Mutating an antibody Fv against an XRE-family transcriptional regulator

The target was a transcriptional regulator with an XRE-family HTH domain, from Pseudochelatococcus contaminans.

Target sequence: MITPTQSKMARAALDWSIRDLARQAAVGVSTVTRFENGQGEPIPATVQAIKLALEAEGIRFTEHGVEMPALGGNDE

Starting Fv, numbered sequentially along each chain: VH: EVQLVESGGGLVQPKGSLKLSCATSGFTFSDYPMHWVRQAPGKDLEWVARIGTEYVDYATYYAASVKDRITISRDDSQSMLYLEMNSLRSEDTAMYYCVRSNLQRGGQVMAFWGQGTTLTVSS VL: EIQMTQTTSSLSASLGDRVTISCRASQDISNFLNWYQQQPDGAVKLLIYYTSKLYSGVPSRFSGSGSGTDYSLTITNLEQEDIATYFCQQRYIPLRTFGGGTKLEIK

Predicted complex (target, then binder):
Amino acid sequence: MITPTQSKMARAALDWSIRDLARQAAVGVSTVTRFENGQGEPIPATVQAIKLALEAEGIRFTEHGVEMPALGGNDE
Amino acid sequence: EVQLVESGGGLVQPKGSLKLSCATSGFTFSDYPMHWVRQAPGKDLEWVARIGTEYVDYATYYAASVKDRITISRDDSQSMLYLEMNSLRSEDTAMYYCVRSNLQRGGQVMAFWGQGTTLTVSS
Amino acid sequence: EIQMTQTTSSLSASLGDRVTISCRASQDISNFLNWYQQQPDGAVKLLIYYTSKLYSGVPSRFSGSGSGTDYSLTITNLEQEDIATYFCQQRYIPLRTFGGGTKLEIK
């Protein structure tokens, strides 16, 4: 399972709000907020949905962080 | 220079099959999600399919209009994208574009488009 | 499915003009909206992504705005090369959909 810190790092890399992530992962805004703040016990399926939404955008999770490939529209 | 070159279009009879190809160069193909987009003559652009990278286990998504008749695939070792189409219908007549995503702030975007290849399904 | 509507199918303007092209989504798409330019020869370019972010190499006379269900593309100081058809496209869900396009012609 990805960590709250990894989720925050990935969102920052995408310039996504918590609301953006919640919509892309099809979960509640409060659910993402609680997860990223370390509040309560996250449901594994919910954390997986968040992870898959971020990975679909090209985020790669490492042991302790994230990679965002520098693959933007640089063709010159 | 990023290049996307579609091929394999042509004239096909109804209920036939065809496999379109997209040869890519100028970038590390395996790092990028890829799409097919089509445009029937005089009509709107229609997104057809997307395929992810190895990191996401080559996850695929299809438009409802083509689901179960069309398969998107890729060969990372050859830098090739494919679209296999079966049970072809007249409404599949279109220009087919190969499209590369970029990974951007705001999410991935369909940034680079090939010149297209034309598929005509005769009646 | 999310339907994208561009009610204006064609538009005529003069060189140097300011034009605005509208796009409406059938539901809130939370700014996950892109704009594309299709040249008369069929070549397609990305102009704007995530409502208002200008793609690399696109002239600053192009801009995007909107929220919720209502979005627009603005072109200022219209130039000859801007003769094209402009499509909006949502990516709020995996099933991407395009608007019907707005063809821009120069008087």

All structures and outcomes were computed, not measured, with each effect judged by comparing how a structure prediction model rated the interfaces.

Trial 1 combined heavy-chain Y55F with light-chain F32S and scored far below the starting design, which remained the incumbent. Y55, in CDR-H2, had hydrogen-bonded to target E55 and the F61 backbone while resting against E55 and R60. F32, in CDR-L1, had lain against target W16, D20 and Q24. The variant yielded no reliable model of the complex, and either the missing hydroxyl or the missing ring could have been responsible.

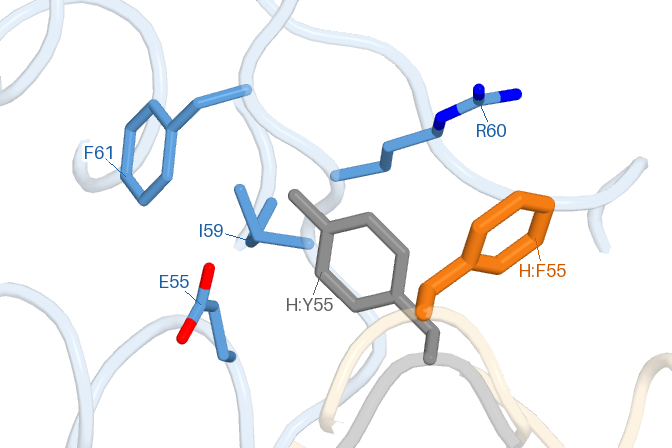
Heavy-chain Y55F beside target E55, I59, R60 and F61, with the old side chain gray, the new one orange and target residues blue. In every panel, a dashed line is a polar contact in that particular model; some don't hold up in repeat predictions, and the text doesn't count them.

In trial 2, heavy-chain Y32H outperformed the incumbent in silico and replaced it. The CDR-H1 tyrosine had leaned on target L71, whereas the histidine made no lasting contact. Heavy-chain R100 gained a salt bridge to target D75, heavy-chain Q108 moved its hydrogen bond from the target A56 backbone to that of E57, and heavy-chain L103 left target G58. The benefit was probably indirect, arising as CDR-H3 resettled.

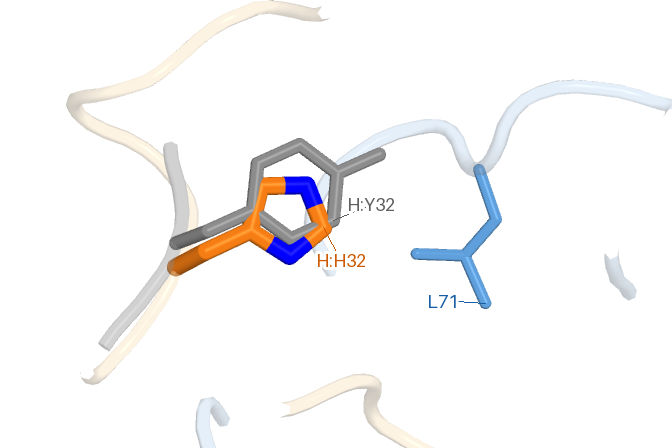
Heavy-chain Y32H with target L71.

Trial 3 tested heavy-chain Q108S, and the predicted effect was negative. This CDR-H3 position kept its backbone hydrogen bond to target E57, but the serine bonded to the E57 side chain where glutamine had reached its backbone. Heavy-chain R50 found the target A56 backbone, while salt bridges from heavy-chain R100 to target D75 and light-chain D28 to target R23 disappeared. Glutamine's length may have supported a better overall fit.

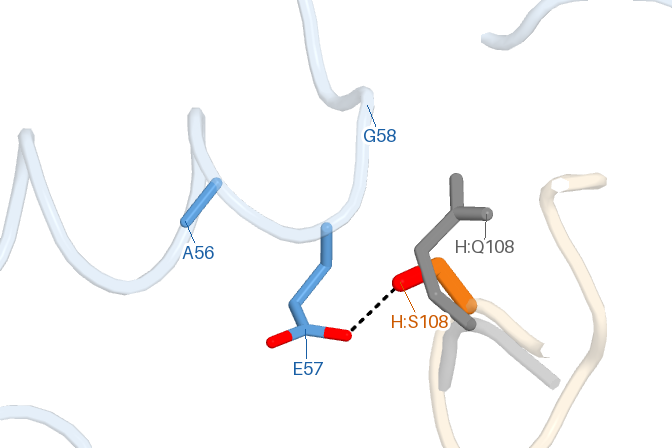
Heavy-chain Q108S near target A56, E57 and G58.

Heavy-chain R105L, in trial 4, came out far behind in the prediction. The CDR-H3 arginine had lain against target D15 and formed a salt bridge with it. Leucine cannot pair with a carboxylate, and the variant could not be placed on the target with confidence.

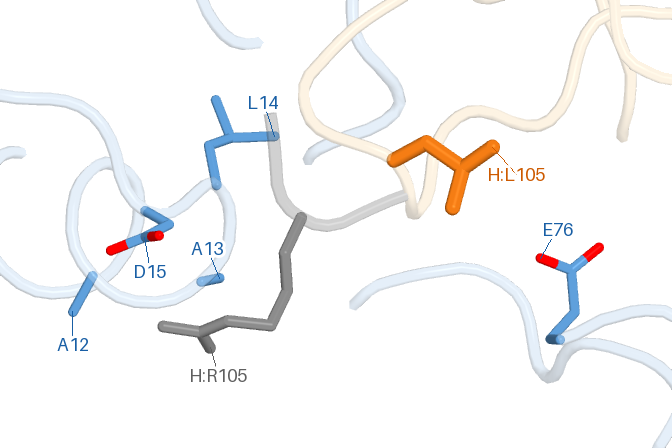
Heavy-chain R105L, overlaid on the earlier design's pose, near target A12, A13, L14, D15 and E76.

Trial 5, light-chain Y55H, scored about level with the incumbent and was not kept. The CDR-L2 tyrosine had only grazed target E76, and histidine made no persistent contact. Although heavy-chain N102 gained a hydrogen bond to the target G72 backbone, the mutated position seemed too peripheral to matter much.

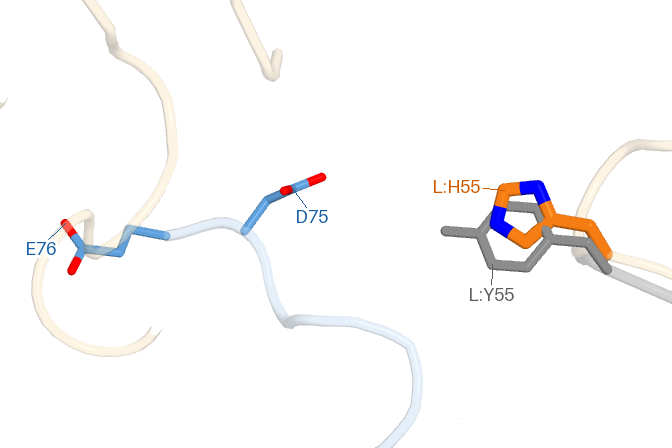
Light-chain Y55H near target D75 and E76.

Trial 6 paired heavy-chain R100Y with light-chain R91K and underperformed in silico. Tyrosine gave up the salt bridge to target D75. In CDR-L3, lysine preserved the salt bridge to target E57 but lost the hydrogen bond to Q24, plausibly because its amine cannot span partners as arginine's broad guanidinium does. Light-chain D28 also lost its pairing with target R23. The cost could not be divided between the mutations.

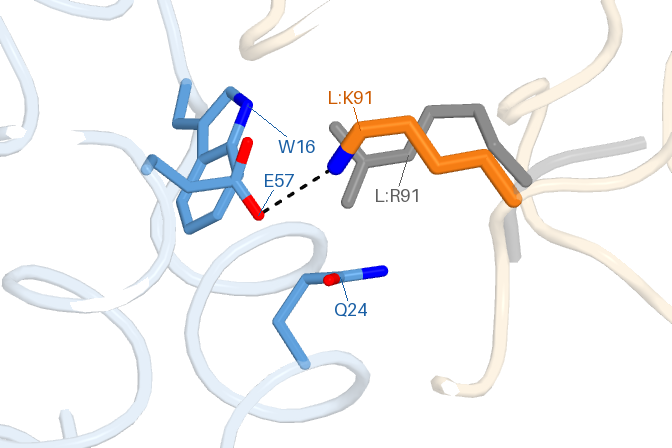
Light-chain R91K with target W16, Q24 and E57.

In trial 7, heavy-chain R105V had a strongly negative predicted effect. Valine still touched target D15 but offered no salt bridge. Together with the leucine result, this suggested that D15 called for a charged partner and that hydrophobic contact was a poor substitute.

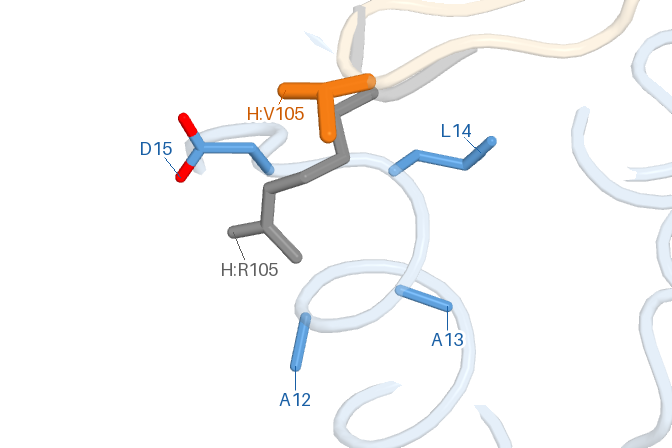
Heavy-chain R105V beside target A12, A13, L14 and D15.

The mutations of trial 8, heavy-chain N102S and light-chain S30L, were together expected to hurt. Serine in CDR-H3 lost the asparagine's hydrogen bond to target E76. Leucine in CDR-L1 sat against target R19 and R23 but could not reproduce the hydroxyl's bond to R23. The light-chain D28 salt bridge to target R23 and the light-chain R91 bond to target Q24 also went, so this helix may have favored polar partners, though neither mutation was tested alone.

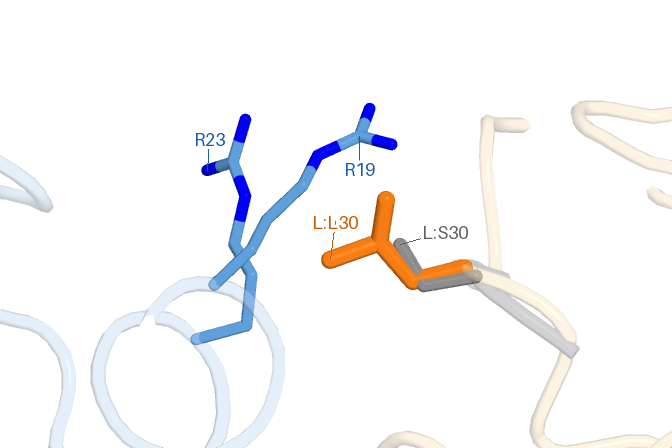
Light-chain S30L with target R19 and R23.

Trial 9 introduced heavy-chain G52N/N102V, which scored above the incumbent and was carried forward. In CDR-H2, glycine had made no regular contact, while asparagine reached the target A56 backbone with a hydrogen bond. Valine exchanged the bond to target E76 for packing against G72, whose lack of a side chain allows close approach. Either change, or both, could have supplied the gain.

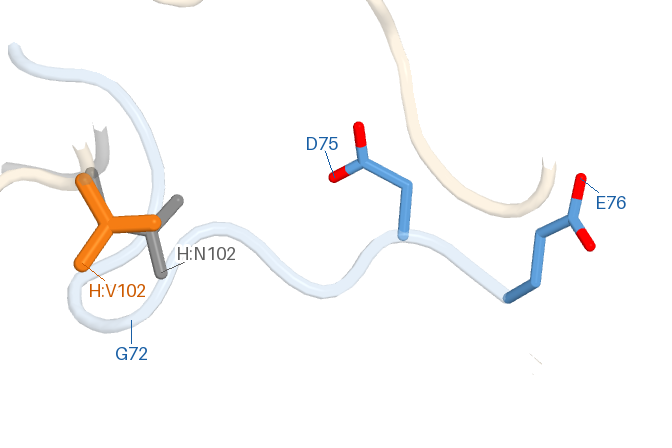
Heavy-chain N102V near target G72, D75 and E76.

In trial 10, heavy-chain L103I with light-chain Y92F came out behind in the prediction. The CDR-H3 leucine had nestled against target M68, P69 and L71, with a backbone hydrogen bond to G72. Isoleucine, which branches nearer the backbone, shifted to target G58, M68 and A70 and bonded to the A70 backbone instead. Heavy-chain Q108 swung back from the target E57 backbone to A56, and light-chain D28 gained a salt bridge to target R19. Phenylalanine retained the tyrosine's contacts with target R23 and Q24, making isoleucine the likelier, though unproven, cause.

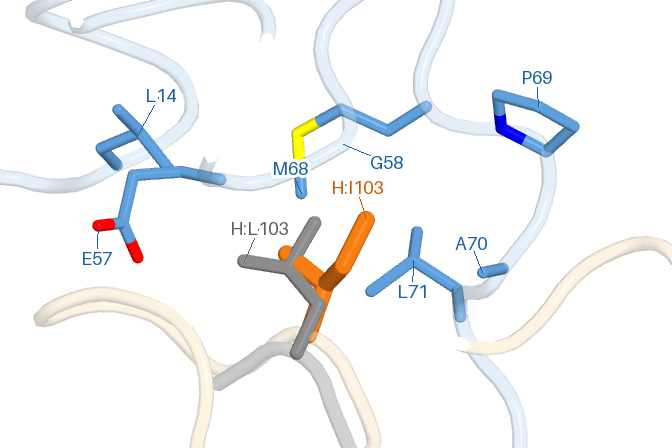
Heavy-chain L103I among target L14, E57, G58, M68, P69, A70 and L71.

Heavy-chain G26Y/Q108D, in trial 11, scored below the incumbent. Position 26 in CDR-H1 only brushed the target's tail with either residue. Aspartate kept the backbone bond to target E57 but lost glutamine's other contacts there and placed a negative charge beside the glutamate. Repulsion plausibly contributed, and the serine result had already suggested a cost to shortening this side chain.

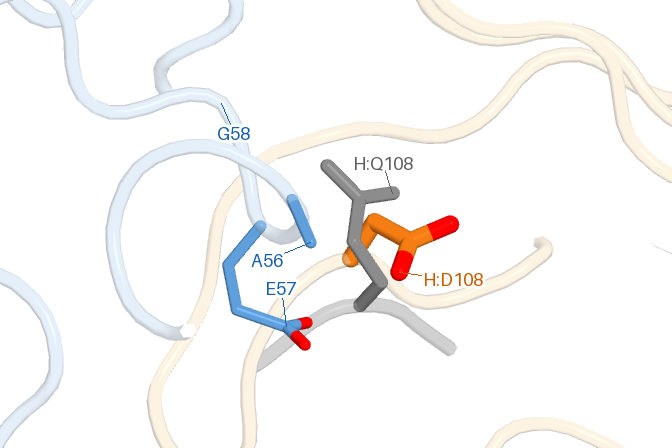
Heavy-chain Q108D beside target A56, E57 and G58.

Trial 12, heavy-chain L103D/Q104A, underperformed by a wide margin in silico. Position 104 was marginal before and after. Aspartate lost target P69 but touched G58, M68, A70 and L71 and added hydrogen bonds to the A70 backbone. These gains may not have repaid the cost of burying a charge among nonpolar residues, although the alanine could also have affected the loop.

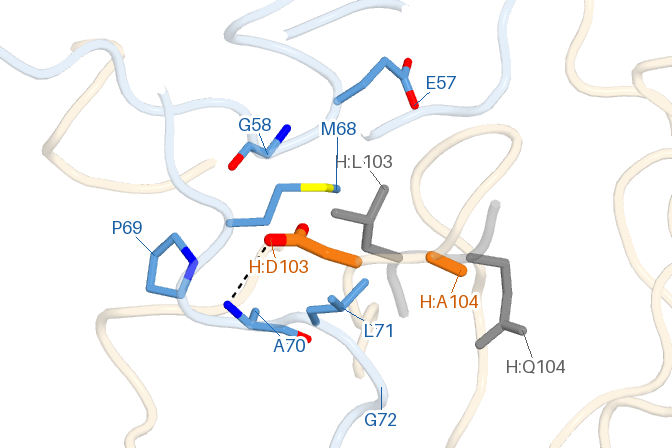
Heavy-chain L103D/Q104A near target E57, G58, M68, P69, A70, L71 and G72.

For heavy-chain G106I/G107N, in trial 13, the predicted effect was strongly negative. The backbone of G106 had hydrogen-bonded to target L14 and W16, while G107 lightly touched L14, W16 and E57. No dependable pose emerged for the variant. Glycine permits tight turns and close backbone contact, so added side chains probably crowded or reshaped this part of CDR-H3.

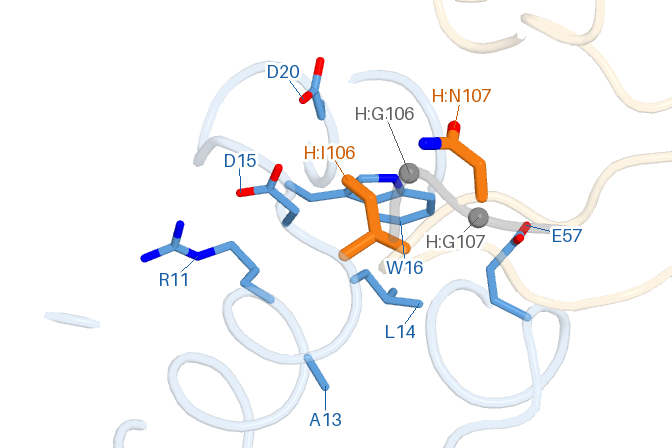
Heavy-chain G106I/G107N, overlaid on the earlier design's pose, near target R11, A13, L14, D15, W16, D20 and E57.

Trial 14, light-chain F32Y, was expected to hurt. The added hydroxyl hydrogen-bonded to target D20, but the ring no longer rested on W16 and Q24. Light-chain Y50 lost its hold on target D20 and heavy-chain Y55 its bond to target E55, while light-chain Y92 and I93 made new contacts with target R23. The hydroxyl apparently displaced an existing partner of D20 at the expense of packing.

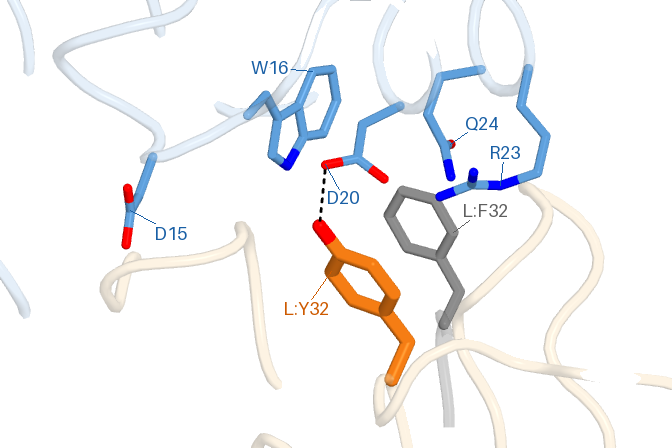
Light-chain F32Y with target D15, W16, D20, R23 and Q24.

In trial 15, heavy-chain H32S/G107L scored far below the incumbent. H32 had only skimmed target G73, and G107 had sat near target L14, W16 and E57. The variant's position on the target was left uncertain. The result again suggested little room at position 107, though that mutation was never made alone.

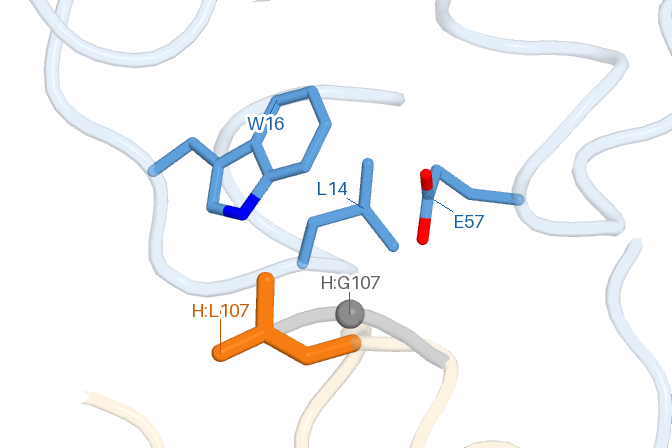
Heavy-chain G107L, overlaid on the earlier design's pose, near target L14, W16 and E57.

Light-chain Y55H/Y92Q, in trial 16, came out ahead in the prediction and became the incumbent. Position 55 made no stable contact with either residue. Glutamine kept the backbone bond to target Q24 and replaced the tyrosine's packing on R23 with a hydrogen bond to the R23 backbone. Because Y55H alone had been neutral in an earlier design, this flexible amide was the more probable source of the gain.

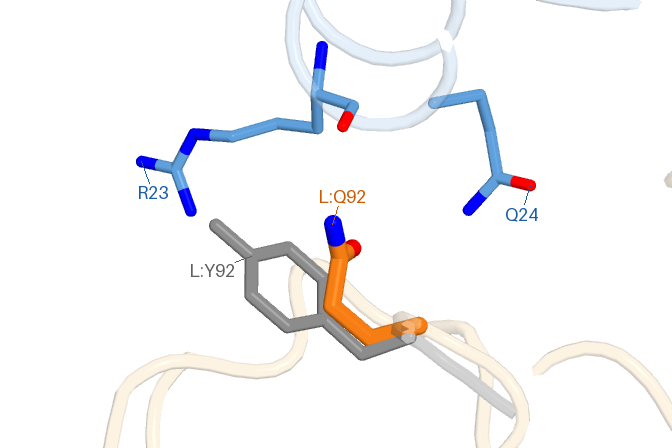
Light-chain Y92Q with target R23 and Q24.

Trial 17 joined heavy-chain F27L to light-chain Y50F, with a negative predicted effect. F27, in CDR-H1, had scarcely reached target D75. Y50, in CDR-L2, had hydrogen-bonded to and rested on target D20, and phenylalanine did neither. Light-chain K53 also lost its salt bridge to target D15, and heavy-chain R105 left target L71. The missing hydroxyl was the more evident explanation, although it was not isolated.

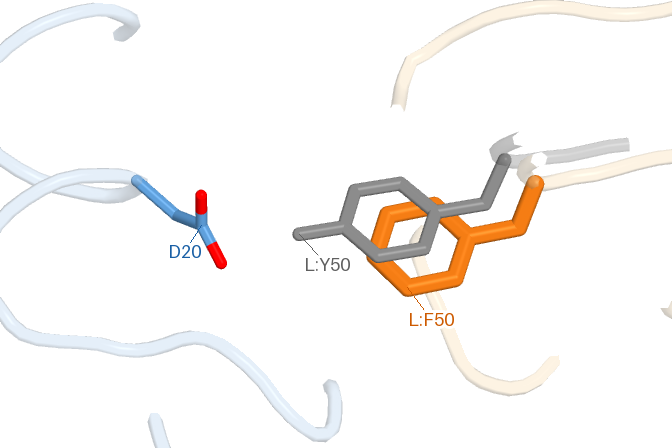
Light-chain Y50F with target D20.

In trial 18, heavy-chain L103I with light-chain Q92T underperformed in silico. Leucine had by then contacted target L14, E57, M68, P69 and L71, whereas isoleucine reached only G58 and M68 and lost the backbone bond to G72. Threonine touched target R23 without the hydrogen bonds to R23 and Q24, and light-chain D28 and S30 lost their polar links to R23. Both sites deteriorated, so neither could take all the blame.

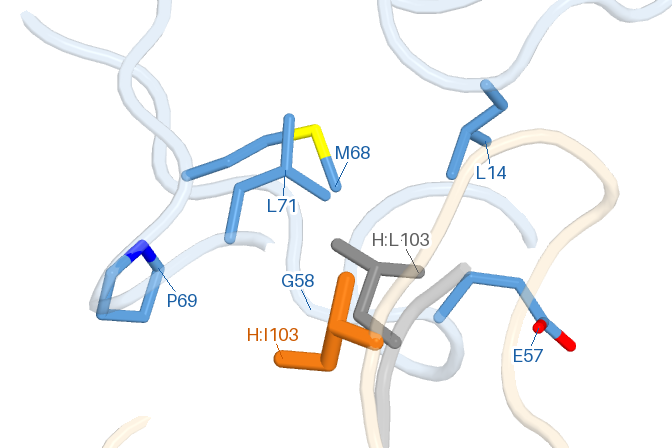
Heavy-chain L103I among target L14, E57, G58, M68, P69 and L71.

The best design was therefore that of trial 16, carrying heavy-chain Y32H/G52N/N102V and light-chain Y55H/Y92Q. It scored far above the starting design, and its interface was predicted with confidence.

Final sequence: VH: EVQLVESGGGLVQPKGSLKLSCATSGFTFSDHPMHWVRQAPGKDLEWVARINTEYVDYATYYAASVKDRITISRDDSQSMLYLEMNSLRSEDTAMYYCVRSVLQRGGQVMAFWGQGTTLTVSS VL: EIQMTQTTSSLSASLGDRVTISCRASQDISNFLNWYQQQPDGAVKLLIYYTSKLHSGVPSRFSGSGSGTDYSLTITNLEQEDIATYFCQQRQIPLRTFGGGTKLEIK

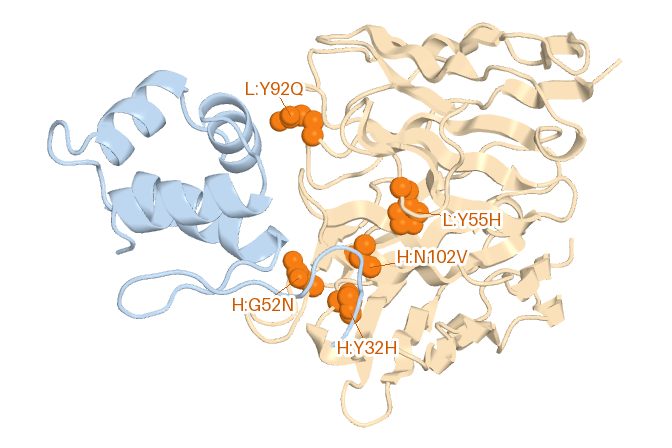
The final complex, with the target pale blue, the binder pale orange and side chains that differ from the start as orange spheres.

The predictions favored a binder centered on heavy-chain CDR-H3, with leucine at 103 against target M68, P69 and L71, arginine at 105 for target D15, glycines at 106 and 107 beside target L14 and W16, and a long, neutral glutamine at 108 for target E57. Heavy-chain Y55 offered a ring and a hydroxyl to target E55, R60 and F61. Heavy-chain H32 helped without a steady contact, and N52 and V102 were favored as a pair.

On the light chain, the predictions favored phenylalanine at 32 against target W16, D20 and Q24, a tyrosine hydroxyl at 50 for target D20, and arginine at 91 spanning target Q24 and E57. Polar light-chain D28, S30 and Q92 served target R23, and K53 paired with target D15.

The clearest predicted liabilities were hydrophobic residues at heavy-chain 105, serine at heavy-chain 108 and an extra hydroxyl at light-chain 32. Combined mutations also argued, less directly, against bulk at heavy-chain 106 and 107, isoleucine or a charge at heavy-chain 103, and an acid facing target E57.